# A minibinder for 2,3,4,5-tetrahydropyridine-2,6-dicarboxylate N-succinyltransferase

Target sequence: MTHQWLKKAVLLSFRINDNQVIEGAESRYFDKVPMKFADYDEARFQKEGLPRCCQPAAVRQGAFIARNTVLMPSYVNIGAYVDEGTMVDTWATVGSCAQIGKNVHLSGGVGIGGVLEPLQANPTIIEDNCFIGARSEVVEGVIVEEGSVISMGVYIGQSTRIYDRETGEIHYGRVPAGSVVVSGNLPSKDGKYSLYCAVIVKKVDAKTRGKVGINELLRTID

Starting binder: SAELTLRLQYLLYEIFKELLEYKAKKGHTPISDETKREFIEVGKNLQVPEIKKALMELLKEKLNQ

Predicted structure:
Amino acid sequence: MTHQWLKKAVLLSFRINDNQVIEGAESRYFDKVPMKFADYDEARFQKEGLPRCCQPAAVRQGAFIARNTVLMPSYVNIGAYVDEGTMVDTWATVGSCAQIGKNVHLSGGVGIGGVLEPLQANPTIIEDNCFIGARSEVVEGVIVEEGSVISMGVYIGQSTRIYDRETGEIHYGRVPAGSVVVSGNLPSKDGKYSLYCAVIVKKVDAKTRGKVGINELLRTID
Amino acid sequence: SAELTLRLQYLLYEIFKELLEYKAKKGHTPISDETKREFIEVGKNLQVPEIKKALMELLKEKLNQ
């Protein structure tokens, strides 16, 4: 409901703003949307609590970046929300209207998909305290619930089977809270091929998540 | 959840503020009456009174320029 209004606002912005030449540090652009920080000075960065926005990180106008975030060279699109304490690592992308919770780590090259249309479609959501491993993709309005750990190279869209190896349950569009997820494959019904899936290899609670490093959680997968 | 809803309404206000300020600085193409009505419709659907009041005041100021 409320995210539909956010998407509507983004679409309306495209109707009221013309493409214009926009001066960048190294090039020019012809676009409707300027960079959010184009006019920022040191005082404004400090007032908003943005300790590091590393060259050449790009944040489009209409995105929100909360306090105590770190933006490595990365891209945050219009309508995206990046909450407190989150790290957006090198070449990570936060797509339009995506919502990133508090204290999330989006590792290098991670893609969080944008969802602008249809208005009813859910945005992609990464809840608090998630770790998304390098080069993983979470798209199509998938929700990764709090405290989950996604290994490197995991791809999750709405049609991706998310197989819980302990229960045999298959989820779609949702990674349950505290899931540790790796890439995998499931055989077809007739066994003639296997298709990609995401595999929940264990669940962890918030207490364990706070005490155990990500590498340790992933080392005991077999 | 209630926290997510509040966050999104604040973000909506910030988006409109940024967009309308940019239009005022750079744009000369008039905003159509249909588009003005759509902005107002979005504002009327906000449920947090403080944010709704601030947004409706912003729209009144910026859409009538």

Every structure and binding outcome described here comes from computation, not from measurement.

## Trial 1: L8I/L11T/H28Y

With L8I/L11T/H28Y, predicted binding is stronger than for the starting binder. In the binder's first helix, Ile8 keeps leucine's contacts with target His3 and Gln99 but exchanges Thr2 for Leu6. The smaller Thr11 stays on target Leu6, leaving Phe64 and Tyr81 for Gly79. In the binder's loop, His28 had no steady partner, whereas Tyr28 rests against target Asp18 and makes a backbone hydrogen bond to it.

No edit can be credited individually. All three carry forward in the template, the best design so far, on which each trial builds.

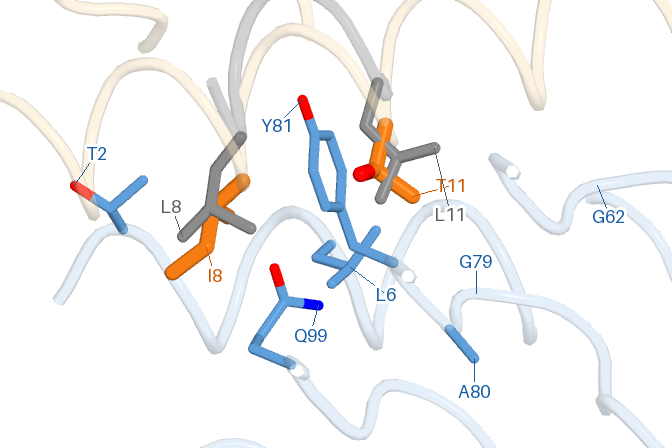
L11T and L8I, with old side chains gray and new ones orange, among target residues in blue, including Leu6, Gly79, Tyr81 and Gln99. Each close-up shows one of several predicted models, with close polar atoms joined by dashes; the discussion ignores those that don't recur across predictions.

## Trial 2: L4S/Y22T/Y28K

L4S/Y22T/Y28K comes out behind the template in the prediction. In helix 1, Ser4 only grazes target Gln99, where leucine packed, and Thr22 trades packing on target Pro34 for a hydrogen bond to Gln61. Binder Lys28 loses tyrosine's hold on target Asp18. The new polar contact probably cannot repay the lost packing.

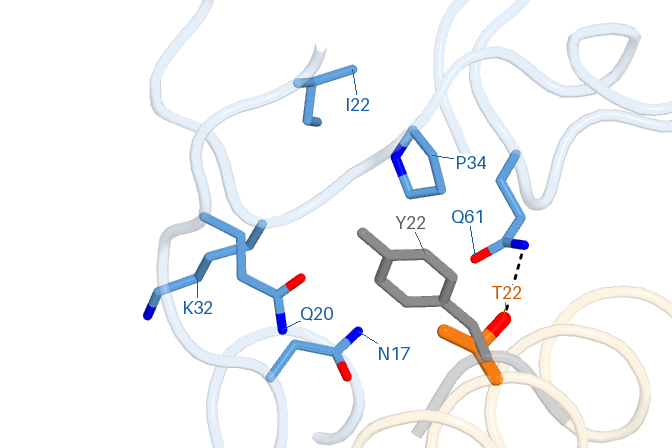
Y22T beside target Asn17, Gln20, Pro34 and Gln61.

## Trial 3: F39D

F39D makes a far poorer predicted binder. Phe39, in the binder's second helix, lies against target Leu12 and Ile16; with aspartate there, the binder cannot be placed reliably. A likely reason is that a short, charged side chain would give up water while gaining little from this hydrophobic patch.

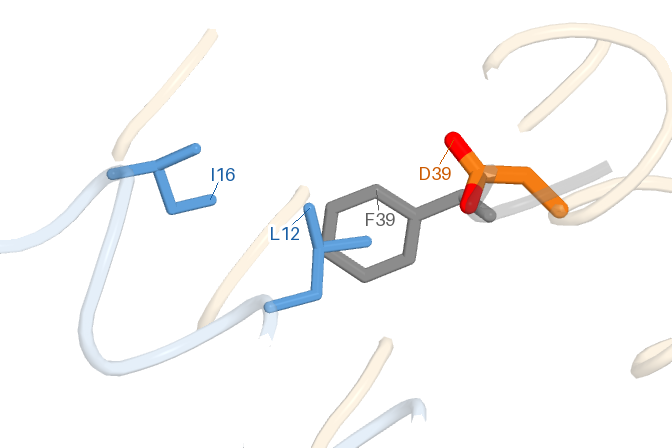
F39D opposite target Leu12 and Ile16.

## Trial 4: K62Y

The modelled interface deteriorates with K62Y. Lys62, in the binder's third helix, has no steady target contact, while tyrosine reaches target Ile16. Meanwhile binder Lys23 stops packing on that isoleucine, and binder Lys17 approaches the like-charged target Arg44. The added contact may cost more in surrounding changes than it supplies.

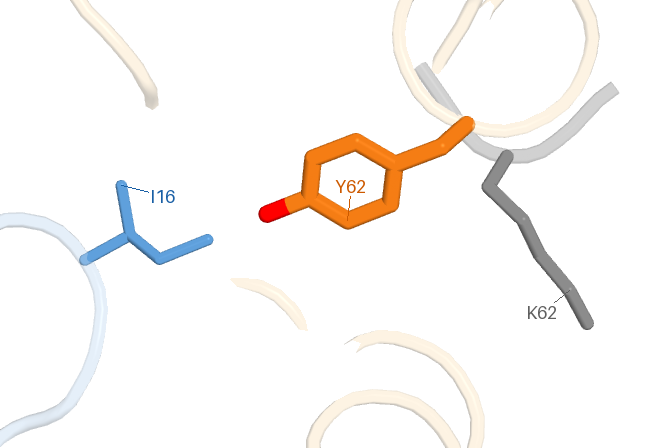
K62Y with target Ile16.

## Trial 5: R7Y/Q9S/N45F

The R7Y/Q9S/N45F variant is much less likely to bind, by the model. In the template, Arg7 in helix 1 lies on target Tyr81 and forms salt bridges with Asp83 and Asp128. Binder Gln9 touches target Thr2, and Asn45 in helix 2 meets target Trp5. The variant yields no dependable arrangement to inspect. Losing arginine's charge is a plausible cause, but the other edits may contribute.

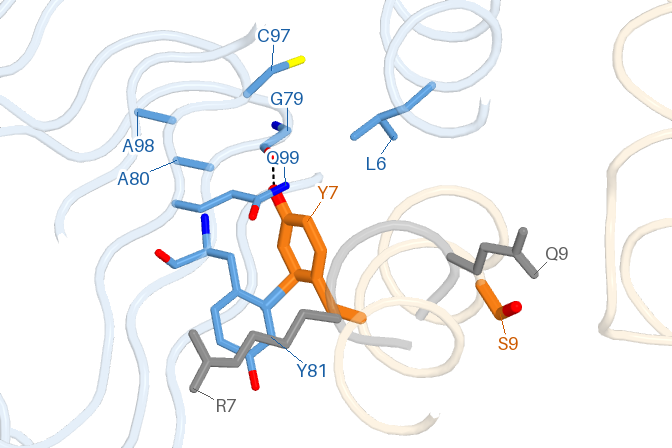
R7Y and Q9S with target residues including Leu6, Tyr81 and Gln99.

## Trial 6: E38Q/V42A/Q47S

Predicted binding is weaker after E38Q/V42A/Q47S. In helix 2, Glu38 forms salt bridges with target Lys8 and Arg15. Neutral Gln38 keeps the packing on target Leu12 but replaces those bridges with a hydrogen bond to Arg15. Binder Ala42 retains target Trp5 while losing Lys8, and loop position 47 skims target Thr2 either way. A looser grip on the target's helix probably explains the decline.

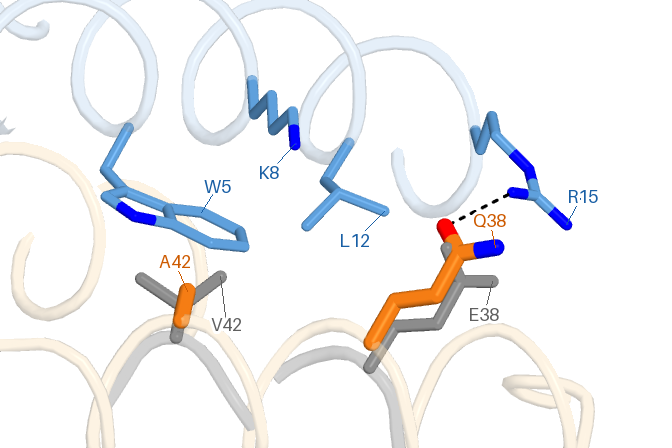
E38Q and V42A facing target Trp5, Lys8, Leu12 and Arg15.

## Trial 7: E18D/F39Y/N45L

E18D/F39Y/N45L falls far behind in the prediction, leaving the binder's placement uncertain. The template's Glu18, in helix 1, pairs with target Lys36, packs against Gln61 and hydrogen-bonds to the Gly62 backbone. Aspartate may be too short to do the same. Binder Tyr39 also brings a hydroxyl to a hydrophobic site, and Leu45 changes a partner of target Trp5, so the cause remains unresolved.

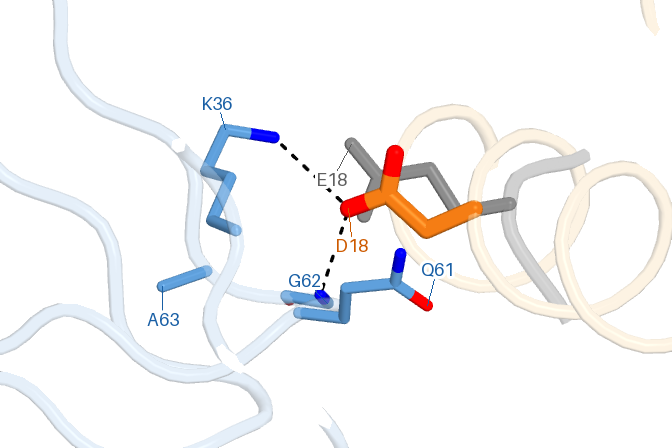
E18D near target Lys36, Gln61, Gly62 and Ala63.

## Trial 8: L12F

L12F leaves predicted binding much weaker. Binder Leu12, in helix 1, nestles among target Trp5, Leu6 and Ala9, but the phenylalanine variant finds no convincing bound position. Both residues are hydrophobic, which suggests that the ring's size or shape is the difficulty.

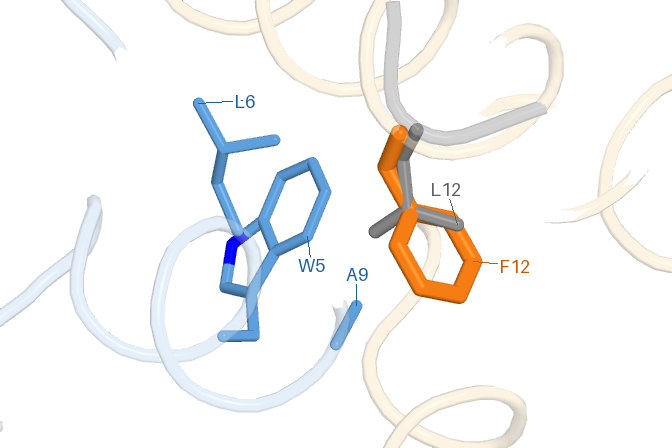
L12F among target Trp5, Leu6 and Ala9.

## Trial 9: L19Q

The modelled interface improves with L19Q. Leu19, in helix 1, packs against target Ser13 and Ile16. Glutamine keeps the serine contact and hydrogen-bonds to target Asn17 and Gln61, with a backbone hydrogen bond to Asn17 as well. Binder Leu20 now covers target Ile16. An amide seems to suit this site because it can satisfy polar groups that leucine's side chain cannot. L19Q joins the template.

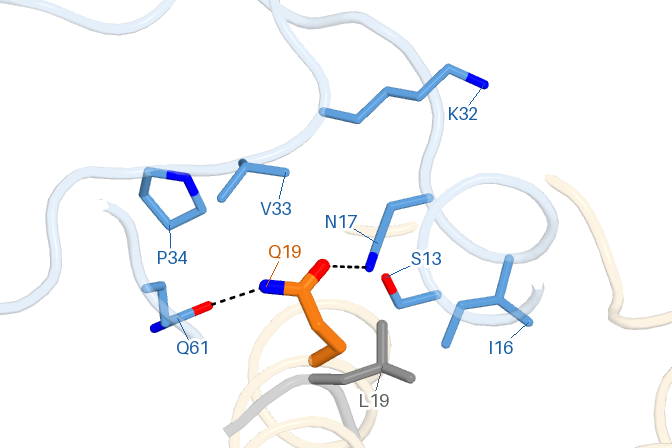
L19Q with target residues including Ser13, Ile16, Asn17 and Gln61.

## Trial 10: Y22D/E38Y/Q47L

Y22D/E38Y/Q47L gives a much poorer predicted binder. The edits remove the binder's Tyr22 ring from target Pro34 and the Glu38 charge from target Lys8 and Arg15; binder Gln47 had little contact to lose. With no trustworthy structure for the variant, the first two edits are reasonable suspects, though neither is tested alone.

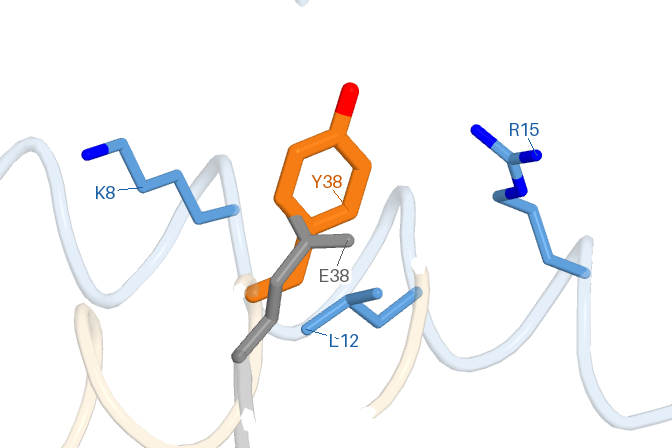
E38Y beside target Lys8, Leu12 and Arg15.

## Trial 11: V42Y

With V42Y, the modelled interface deteriorates sharply. Val42, in helix 2, touches target Trp5 and Lys8. Tyrosine keeps both, extends to target Ala9 and Leu12, and hydrogen-bonds to the Trp5 backbone. These contacts do not explain the result. Perhaps the bulky ring unsettles the helices' fit, since binder Gln19 also shifts from target Ser13 to Ile16.

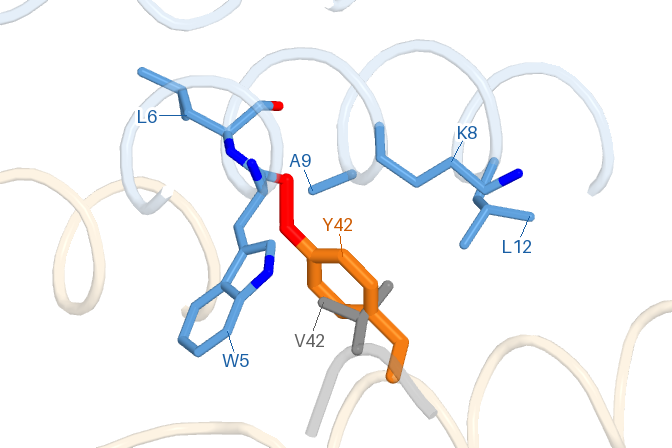
V42Y with target Trp5, Leu6, Lys8, Ala9 and Leu12.

## Trial 12: L12I

L12I comes out far ahead in the prediction. Binder Ile12 meets the same target residues as leucine, Trp5, Leu6 and Ala9, while binder Glu38 gains packing on target Lys8. So little change hardly accounts for so large an effect. Isoleucine branches closer to the backbone and may fit more snugly; together with L12F, this suggests a site sensitive to shape. The template takes on L12I.

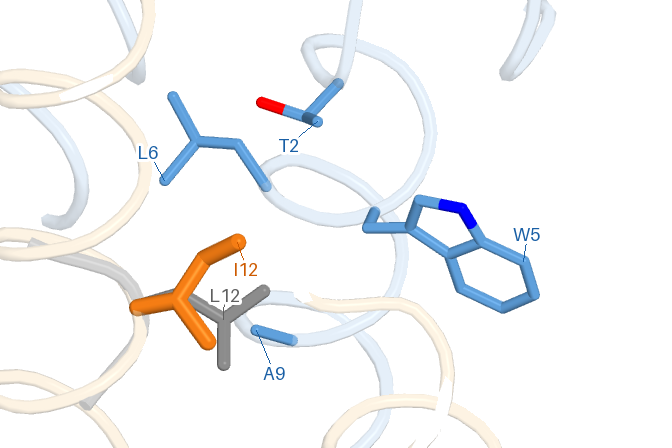
L12I amid target Thr2, Trp5, Leu6 and Ala9.

## Trial 13: E3K

Predicted binding is essentially unchanged by E3K. Glu3, early in helix 1, pairs with target Lys102 but sits near the negatively charged Asp83 and Asp128. Lysine pairs with target Asp128 instead. This mixed patch apparently accommodates either charge, and the template keeps Glu3.

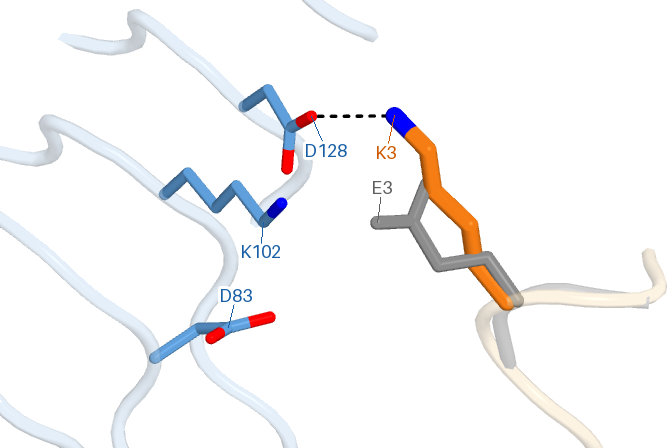
E3K near target Asp83, Lys102 and Asp128.

## Trial 14: R7H/E18R/T29E

By the model, R7H/E18R/T29E is far less likely to bind. Binder His7 packs against target Phe64 and Tyr81 and hydrogen-bonds to the latter, but lacks arginine's bridges to Asp83 and Asp128. Binder Arg18 pairs with target Asp39, abandoning Lys36 and the Gly62 backbone. In the loop, Glu29 loses threonine's hydrogen bond to target Asp18. The replacement contacts appear to be poor substitutes for the original polar network.

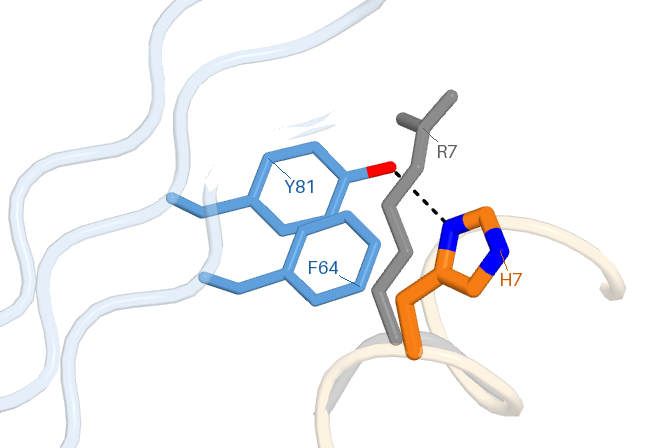
R7H beside target Phe64 and Tyr81, with the old binder laid onto the new pose.

## Trial 15: T11L/E18Y/E38Y

T11L/E18Y/E38Y greatly weakens predicted binding. Restored binder Leu11 contacts target Leu6, Ala63, Phe64 and Tyr81. Binder Tyr18 rests on target Gln61, and Tyr38 on target Leu12 and Arg15, but the glutamates' salt bridges to target Lys36, Lys8 and Arg15 are gone. Those losses probably matter, although leucine's share cannot be separated out.

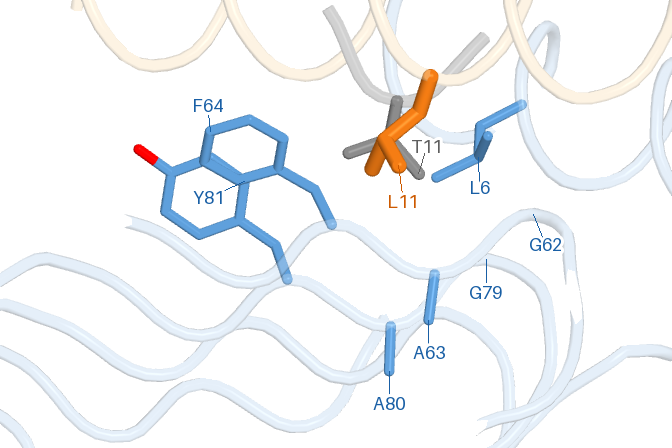
T11L with target residues including Leu6, Phe64, Gly79 and Tyr81.

## Trial 16: Y10K/Y28G/F39I

Y10K/Y28G/F39I is a better predicted binder than the template. In helix 1, Tyr10 only brushed target Tyr81, whereas Lys10 packs against both Phe64 and Tyr81, presumably using its long hydrocarbon stem. Binder Gly28 gives up tyrosine's packing on target Asp18 and Gln20. Binder Ile39 preserves phenylalanine's contacts with target Leu12 and Ile16, which binder Phe16 now also reaches. The gain belongs to the combination, and all three edits are kept.

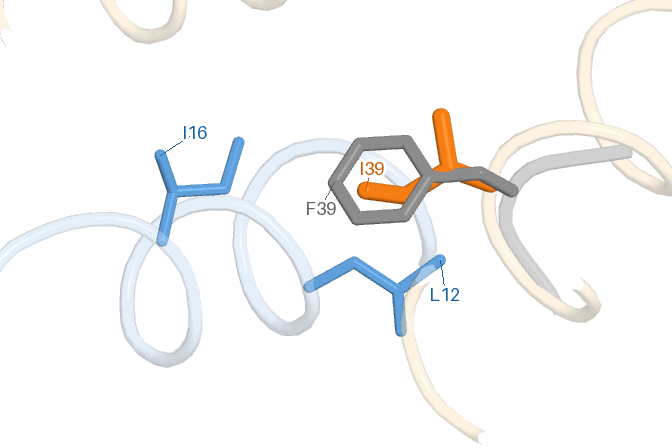
F39I opposite target Leu12 and Ile16.

## The resulting design

The best design in the series carries L8I/Y10K/L11T/L12I/L19Q/H28G/F39I. Its interface is modelled with confidence, and its predicted binding is far stronger than the starting binder's.

Its sequence: SAELTLRIQKTIYEIFKEQLEYKAKKGGTPISDETKREIIEVGKNLQVPEIKKALMELLKEKLNQ

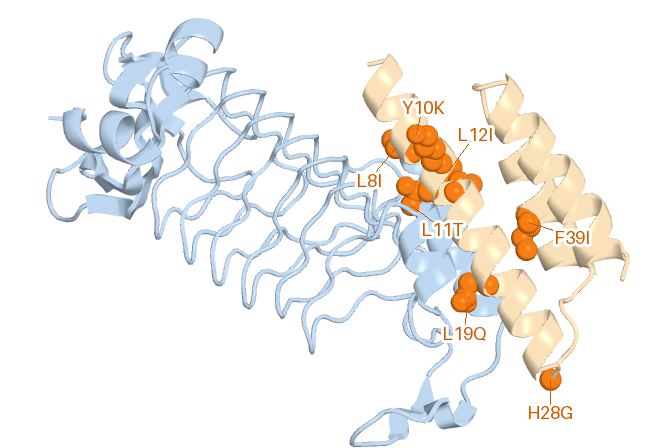
The whole complex, with the target pale blue, the binder pale orange and side chains that differ from the start as orange spheres.

## What this target wants from a binder

The predictions favor well-fitted hydrophobic side chains along the target helix bearing Trp5, Leu6, Ala9, Leu12 and Ile16. On the binder, that means isoleucine at 12, isoleucine or phenylalanine at 39, and a compact valine at 42. Binder Ile8, Lys10 and Thr11 add packing, though their support comes only from combined edits.

Around this core, the model favors matched polar partners: binder Gln19 for target Asn17 and Gln61, Arg7 for target Asp83 and Asp128, Glu18 for target Lys36, and Glu38 for target Lys8 and Arg15. Of these, only Gln19 is tested in isolation. Binder position 3 tolerates either charge.

The predictions argue against aromatic bulk at binder positions 12 and 42, aspartate at 39, tyrosine at 62, and combinations that sacrifice the salt bridges at 7, 18 or 38, even when the replacements make new contacts.